Antibody Fv designs against a cyanobacterial tetratricopeptide repeat protein

The target was a tetratricopeptide repeat protein from Cyanobacteriota, or possibly one domain of it. Its binding site was mostly helical, with exposed aromatic and aliphatic side chains among polar ones. Structures and binding outcomes alike came from computation, and nothing was measured.

Target: MKNYIENELDNPKSWYSQAEILFNLGCYEEALAKCNETLTIQPDHYTAWVLRGSALTHLNCYPQALTSFEKALKIQPDDKTALLFKGLALHHLGRYKYAYTTYNQVLGTQKPSIWQKLIQLLQGLVHPSAVKLG

Starting Fv: VH: QVQLVQSGGGLVKPGGSLRLSCAASGFTFLYYALSWIRQAPGKGLEWVSDIRAIFGKKEYADFVKGRLTISRDNVKNSMYLHMNSLRVEDTAVYYCARLSVSKNVWGQGTLVTVSA VL: EIVMTQSPGTLSLSPGETATLSCRASQMLYFNYLAWYQQRRGQAPRLLIYGASNRKTDTPDRFRGSGSGTDFILTISRLEPEDFAVYYCQYYSNGSKTFGQGTKLEIK

Here is the predicted structure of the unmutated complex.
């Protein structure tokens, strides 16, 4: 009965749930660690790959975030959430043409006004380089 | 420059409806979970609802019982609380908030008064 | 639904003393997902402790969280003038969050 609750924190079945709670609190390093533990047991855990990439994004670890989102997309290739976050990681890495291709998949439009919507989507992270892809 | 700006409060009768709005600027809105928290006059904090960043999952306090609905619009960088079947005990200042351990951001609060 | 009950309602102490604030859950908490918040007058709440005992990096080491199951304690050693505020415990889970009603720590 001593430390019963602490032993439950080491239960693999709860690791993803713990990662989500930690992520939503903004404890990104701890969330990342729980994502990695989850993925060791279940390497095809789609939502753990997305959560891992998102935690790495908050930690400014963009190459590793991109890898995580790509792994998620191998499991669910057309998931708009993973595509959007992949596009944002590509943007942070300076890979703007690939970022815009990914954004276009999310928006599903080819109209000339799509660039304004992409800028709105990036509101709060608008970098001068995101506007200079011409 | 990081801000949450609220609107949409007011006086309503019991059984009435309101929509509260929370507009974000100065940060990448879609990266963050967002919350509604209320505080009745002279009382403590009461969590109302969350909407998560990644999959948009919605969570509600038990007292909500389907009467309040959270939503977000990542294009408009806005979060909403749709309030229906309002009761006198729903009278409070309602805050939208980004509750991150690294940085909390709170809106200015919106008063909702439910009175006959 | 889990109810979090804090005691005492008001605690009157002097700077330099040690405050002990209690938070009791109406049901056993299996994962110790309990947070402590501080709210100074006119300010937004501030997260101090998460996971019952983990301090945020900017939380002074005089703040210590402990407990498990149904009984949780926030201990504040060597009280500073800025520590006199309202403190809330909060249970958080994948499906709900619940604040306690608060403990007001006031200067004697």
């Amino acid at each position: 009965m001593k430390n019963y609750i602490e032993n439950e924190l080491d239960n693999p079945k709860s690791w993803y749930s713990q990662a989500e709670i930690l992520f939503n609190l903004g404890c990104y390093e701890e969330a990342l660690a729980k994502c990695n533990e989850t993925l060791t047991i279940q390497p095809d855990h789609y939502t753990a790959w997305v959560l891992r990439g998102s935690a790495l994004t908050h930690l400014n670890c963009y190459p590793q975030a991109l890898t995580s989102f790509e792994k998620a997309l191998k499991i669910q290739p057309d998931d708009k959430t993973a595509l959007l976050f992949k596009g944002l990681a590509l943007h942070h890495l300076g890979r703007y043409k690939y970022a815009y291709t990914t954004y276009n998949q999310v928006l599903g439009t080819q109209k000339p006004s799509i660039w304004q919507k992409l800028i709105q989507l990036l509101q709060g992270l608008v970098h001068p380089s995101a506007v200079k892809l011409g | 420059q990081v801000q949450l700006v609220q609107s949409g409060g007011g006086l309503v009768k019991p059984g009435g409806s309101l929509r509260l709005s929370c507009a974000a600027s100065g940060f990448t809105f879609l990266y963050y979970a967002l919350s509604w928290i209320r505080q009745a006059p002279g009382k403590g904090l009461e969590w109302v609802s969350d909407i998560r960043a990644i999959f948009g999952k919605k969570e509600y306090a038990d007292f909500v019982k389907g009467r309040l609905t959270i939503s977000r619009d990542n294009v408009k960088n806005s979060m909403y609380l749709h309030m229906n079947s309002l009761r006198v005990e729903d009278t409070a200042v309602y805050y939208c908030a980004r509750l991150s351990v690294s940085k909390n951001v709170w809106g200015q609060g919106t008063l909702v008064t439910v009175s006959a | 639904e889990i109810v979090m009950t804090q005691s005492p309602g008001t605690l009157s102490l002097s700077p330099g003393e040690t405050a002990t604030l209690s938070c009791r859950a109406s049901q056993m908490l299996y994962f110790n997902y309990l947070a402590w918040y501080q709210q100074r007058r006119g300010q937004a709440p501030r997260l101090l402790i998460y996971g019952a005992s983990n301090r945020k990096t900017d939380t002074p080491d005089r703040f210590r969280g402990s407990g498990s199951g149904t009984d949780f304690i926030l201990t504040i050693s060597r009280l500073e003038p800025e520590d006199f505020a309202v403190y809330y415990c909060q249970y958080y889970s994948n499906g709900s969050k619940t604040f306690g009603q608060g403990t007001k720590l006031e200067i004697k």

HC and LC mark the antibody's heavy and light chains, each numbered sequentially, and unmarked residues belong to the target. Each design was built on, and compared with, the best one so far, called the parent sequence.

Design 1. HC F55L replaced a CDR-H2 ring resting on Tyr46, Thr47 and Val50, and HC S100H a CDR-H3 serine that grazed Leu25, Gly26 and Tyr28. The pair was predicted to diminish binding. The histidine packed against all three of its neighbours and hydrogen-bonded to Tyr28, but the leucine reached only Thr47, a loss that may have outweighed the gain.

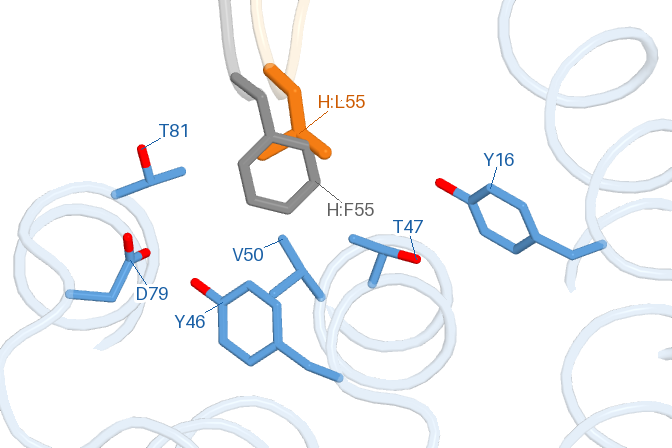
HC F55L near Tyr46, Thr47 and Val50, with the old side chain gray, the new one orange and target residues blue. Only one of the repeated predictions is pictured each time, with dashes for its possible hydrogen bonds; the text counts only contacts that most of the models share.

Design 2. HC T28M, HC I54F and LC N94V were combined. The threonine had skimmed Gln123 and Gly124, the isoleucine had packed on Phe23, Val50, Leu51, Ser54 and Phe85, and the asparagine had hydrogen-bonded to Ser17 and Glu20. Predicted binding fell sharply. The methionine reached Leu125, the phenylalanine missed Leu51, and the valine exchanged the hydrogen bonds for contact with Ile21. Crowding at HC 54 was a possible cause, though untested alone.

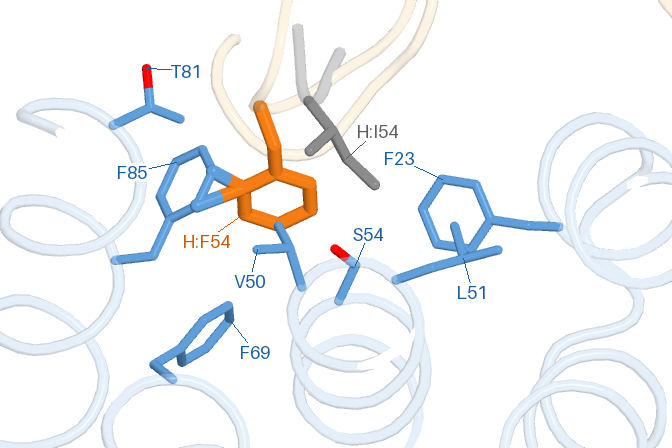
HC I54F among Phe23, Val50, Leu51, Ser54 and Phe85.

Design 3. In CDR-H1, HC L30F changed a leucine lying on Leu84, Phe85 and Leu88, and HC Y31M a tyrosine on Thr57, His58, Phe85 and Leu88. LC N94G removed the side chain bonded to Ser17 and Glu20. The set was predicted to boost binding and became the parent sequence. Both new HC residues kept Phe85 but lost Leu88, and the glycine only brushed Ile21. A new backbone hydrogen bond from HC Ala53 to Asn24 may have offset these losses.

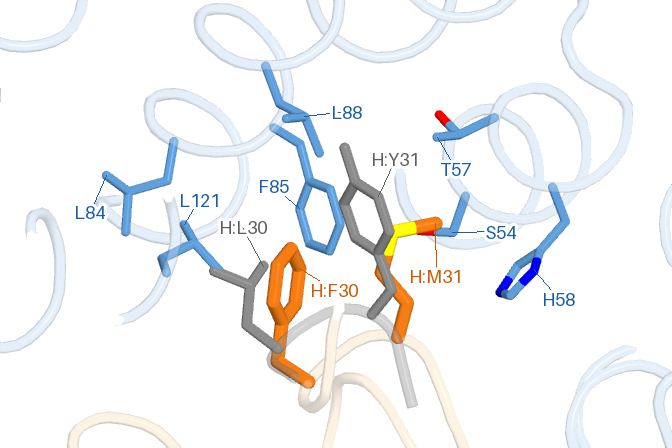
HC Y31M and HC L30F beside Thr57, His58, Leu84, Phe85 and Leu88.

Design 4. HC F30L reverted the ring touching Phe85, while LC Y30F took the hydroxyl from a CDR-L1 tyrosine touching Leu9. Predicted binding was essentially unchanged, and the parent sequence stayed. The leucine still met Phe85 and the LC phenylalanine moved to Ile5 and Glu8, suggesting that either hydrophobic residue could serve at HC 30.

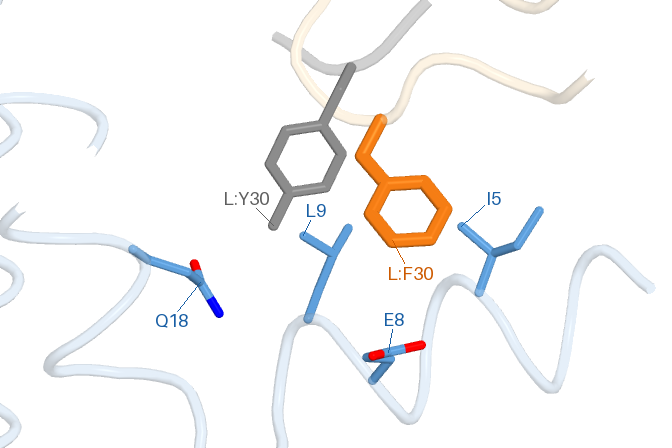
LC Y30F near Ile5, Glu8 and Leu9.

Design 5. HC S100H again replaced the serine grazing Leu25, Gly26 and Tyr28, now alongside LC S93D at a CDR-L3 position with no stable contact. Together they were predicted to boost binding, and both were carried forward. In a shifted pose, the histidine packed on Gly26 and Tyr28 and hydrogen-bonded to the latter, while the aspartate lay at the edge of Lys13. The polar ring seemed the likelier contributor, although neither mutation was isolated.

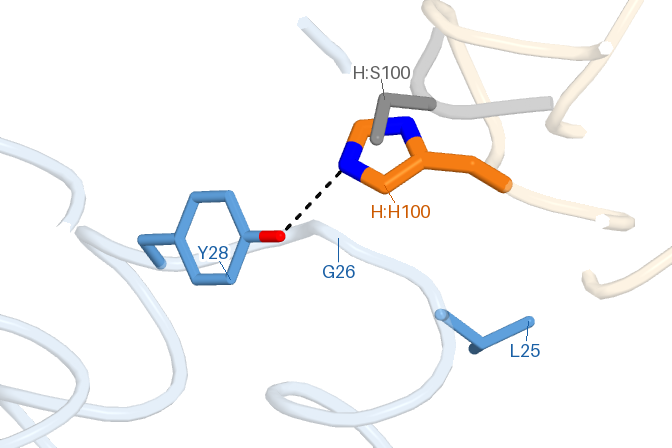
HC S100H next to Leu25, Gly26 and Tyr28.

Design 6. HC F55L was made alone, replacing the ring on Thr47 and Val50. It was predicted to diminish binding greatly. The leucine held only Thr47, the pose moved, and HC Ala53 lost its bond to Asn24. Leucine was apparently too small to span this patch, consistent with design 1.

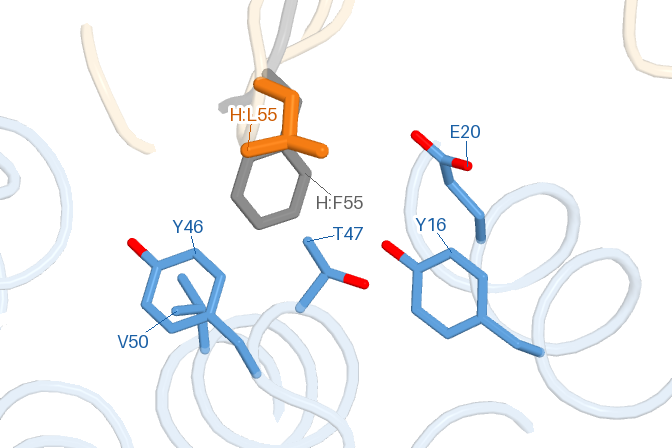
HC F55L facing Tyr46, Thr47 and Val50.

Design 7. LC A52V enlarged a CDR-L2 residue that had no steady contact with the target. The prediction showed no appreciable change in binding, so the alanine was kept. Although the pose shifted, the valine also made no lasting contact, which probably explained the indifference.

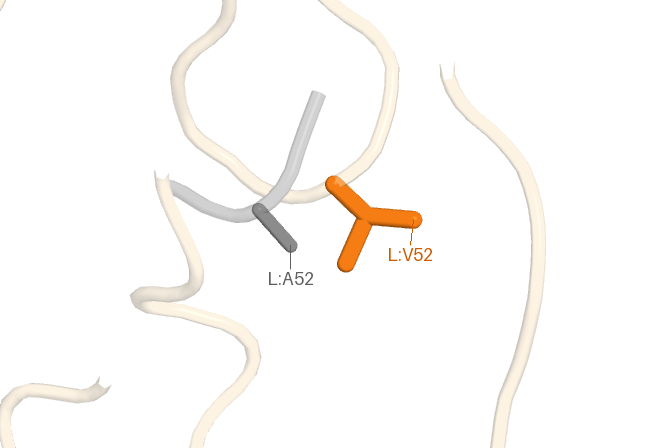
LC A52V, with no target residue close enough to draw.

Design 8. HC M31Q, HC A53H and HC H100I altered all three HC loops. The methionine had packed on Thr57, His58 and Phe85, the alanine backbone had bonded to Asn24, and the histidine had engaged Gly26 and Tyr28. These mutations were predicted to diminish binding. The glutamine kept a backbone bond to His58 but packed only on Leu88, the new histidine traded Asn24 for Phe23 and Phe85, and the isoleucine lost Tyr28. Reduced packing and lost hydrogen bonds could both have contributed.

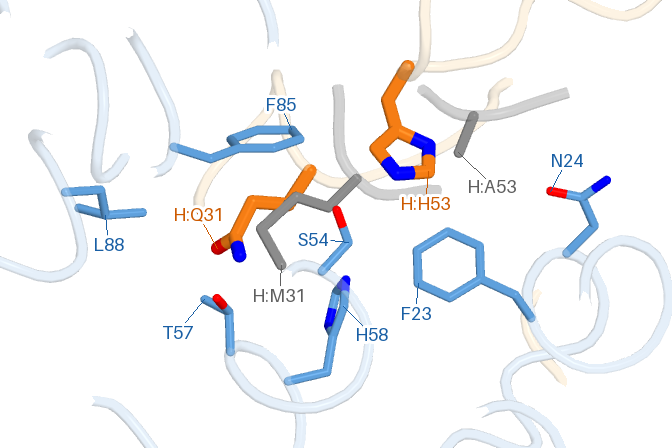
HC M31Q and HC A53H near Phe23, Asn24, Thr57, His58 and Phe85.

Design 9. LC K97W replaced a CDR-L3 lysine that made no consistent contact. This single mutation was predicted to boost binding and entered the parent sequence. The indole packed on Leu25, and the pose shifted so that HC Phe30 and HC Met31 reached Leu88. Covering these leucines plausibly outweighed the loss of a salt bridge between HC Arg52 and Glu20.

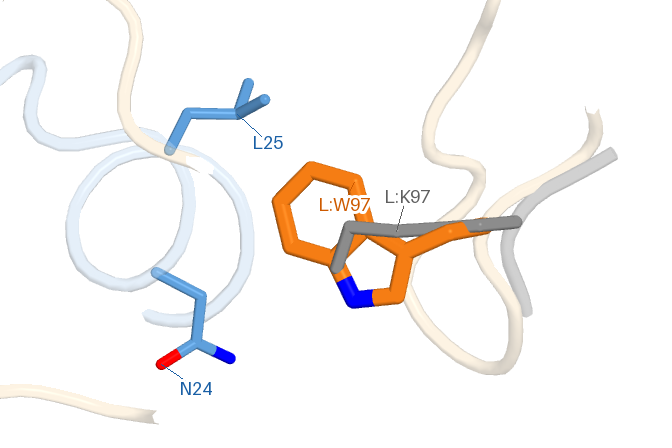
LC K97W beside Asn24 and Leu25, with the old binder laid onto the new pose.

Design 10. LC Y30H, LC F31W and LC D93S were introduced together. The tyrosine had packed on Tyr4 and hydrogen-bonded to Glu8 and Gln18, the phenylalanine had lain on Gln18, Ile21 and Leu22, and the aspartate had grazed Ile21. A large drop in binding was predicted. The histidine touched Ile5 and Leu9 without either bond, the tryptophan exchanged Leu22 for Leu9, and the serine made no stable contact. The original CDR-L1 rings probably fitted better.

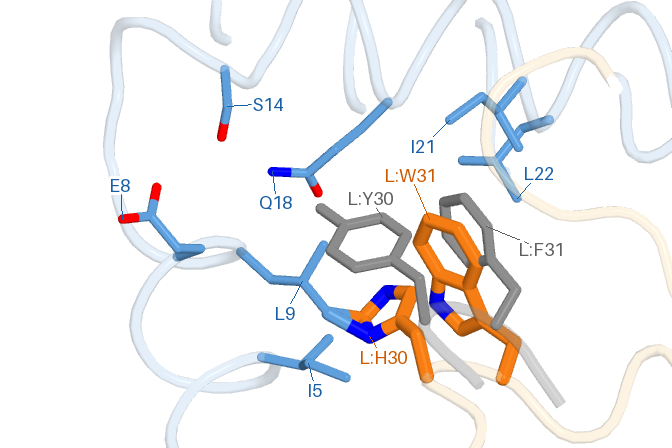
LC F31W and LC Y30H near Glu8, Leu9, Gln18, Ile21 and Leu22.

Design 11. HC F30D changed the ring on Leu84, Phe85 and Leu88, and HC F55Q the ring on Thr47, Val50, Asp79 and Thr81. HC V101F enlarged a valine set against Leu25, Gly26 and Cys27. The combination was predicted to diminish binding severely. No reliable pose emerged, so new contacts could not be assigned. Polar groups on hydrophobic patches and extra bulk at HC 101 were both plausible causes.

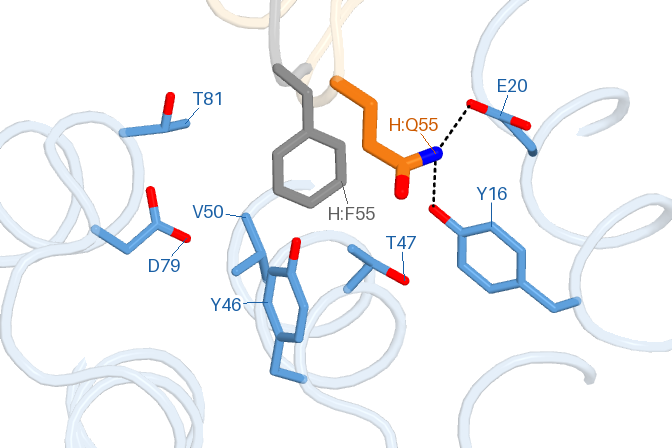
HC F55Q with Thr47, Val50, Asp79 and Thr81.

Design 12. LC Y30K replaced the tyrosine on Tyr4, Glu8 and Gln18, LC F31Y the phenylalanine on Gln18, Ile21 and Leu22, and LC W97L the tryptophan on Leu25. Binding was predicted to diminish. The lysine only packed on Glu8, without a salt bridge, the new tyrosine touched Leu9 and Ile21, and the leucine fell short of Leu25. Thinner coverage of the target likely accounted for the decline.

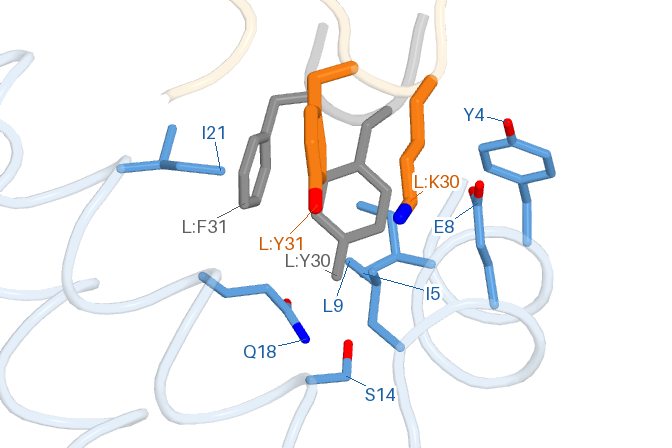
LC F31Y and LC Y30K near Tyr4, Glu8, Gln18 and Ile21.

Design 13. HC F30W enlarged the ring on Leu84, Phe85 and Leu88, and HC R52L replaced an arginine skimming Asn24. LC F31Y added a hydroxyl to the ring on Gln18, Ile21 and Leu22. Modelled binding was much weaker. The pose shifted, the tryptophan swapped Leu88 for Leu122, the leucine packed on Asn24, and the tyrosine retained only Ile21. Either larger ring may have unseated the antibody.

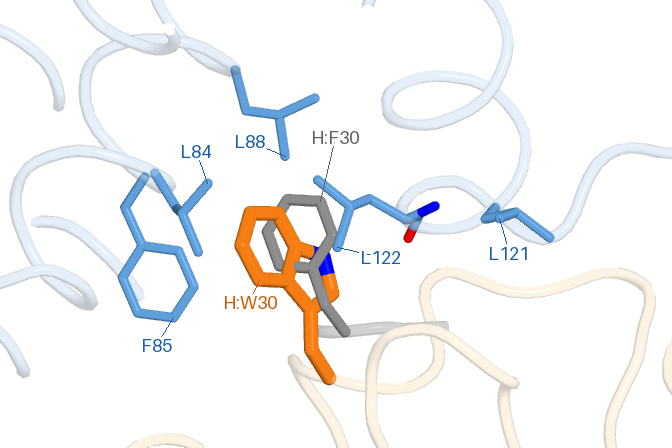
HC F30W near Leu84, Phe85, Leu88 and Leu122.

Design 14. HC H100W replaced the histidine on Gly26 and Tyr28. LC Y33F removed the hydroxyl from a tyrosine that packed on Leu22, Leu25 and Cys27 and hydrogen-bonded to Glu30. The two were predicted to diminish binding substantially. The tryptophan kept the bond to Tyr28, but neighbouring HC Val101 lost Gly26 and Cys27, and the phenylalanine preserved its packing without bonding to Glu30. Crowding, the missing bond or both may have been responsible.

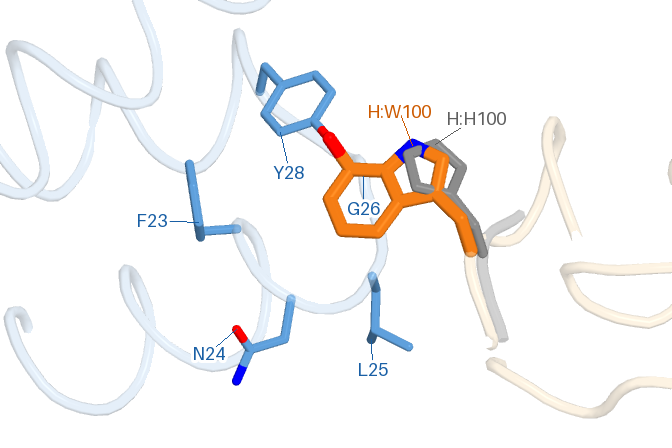
HC H100W against Leu25, Gly26 and Tyr28.

Design 9 was the best overall, with a confidently modelled interface and predicted binding far above that of the starting Fv. It carried HC L30F, Y31M and S100H, and LC S93D, N94G and K97W.

Final Fv: VH: QVQLVQSGGGLVKPGGSLRLSCAASGFTFFMYALSWIRQAPGKGLEWVSDIRAIFGKKEYADFVKGRLTISRDNVKNSMYLHMNSLRVEDTAVYYCARLHVSKNVWGQGTLVTVSA VL: EIVMTQSPGTLSLSPGETATLSCRASQMLYFNYLAWYQQRRGQAPRLLIYGASNRKTDTPDRFRGSGSGTDFILTISRLEPEDFAVYYCQYYDGGSWTFGQGTKLEIK

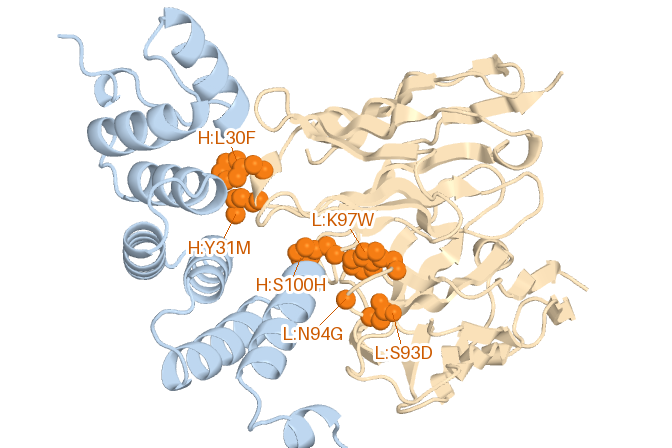
The final complex, with the target pale blue, the binder pale orange and side chains that differ from the start as orange spheres.

The predictions favored hydrophobic coverage supported by a few hydrogen bonds. The clearest preferences, each tested alone, were phenylalanine over leucine at HC 55, on Thr47 and Val50, and tryptophan over lysine at LC 97, on Leu25. The patch around Phe85 suited phenylalanine or leucine at HC 30, methionine at HC 31 and isoleucine at HC 54. The Leu25 to Tyr28 stretch suited histidine at HC 100 and a compact valine at HC 101. In CDR-L1, the favored arrangement had LC Phe31 on Ile21 and Leu22, with LC Tyr30 bonding to Glu8 and Gln18 and LC Tyr33 to Glu30.

The models argued against shrinking HC 55. Less certainly, because these mutations came in groups, they disfavored polar replacements for the HC phenylalanines, loss of the bond to Glu30, and larger side chains at HC 30, 54, 100 and 101 or LC 31.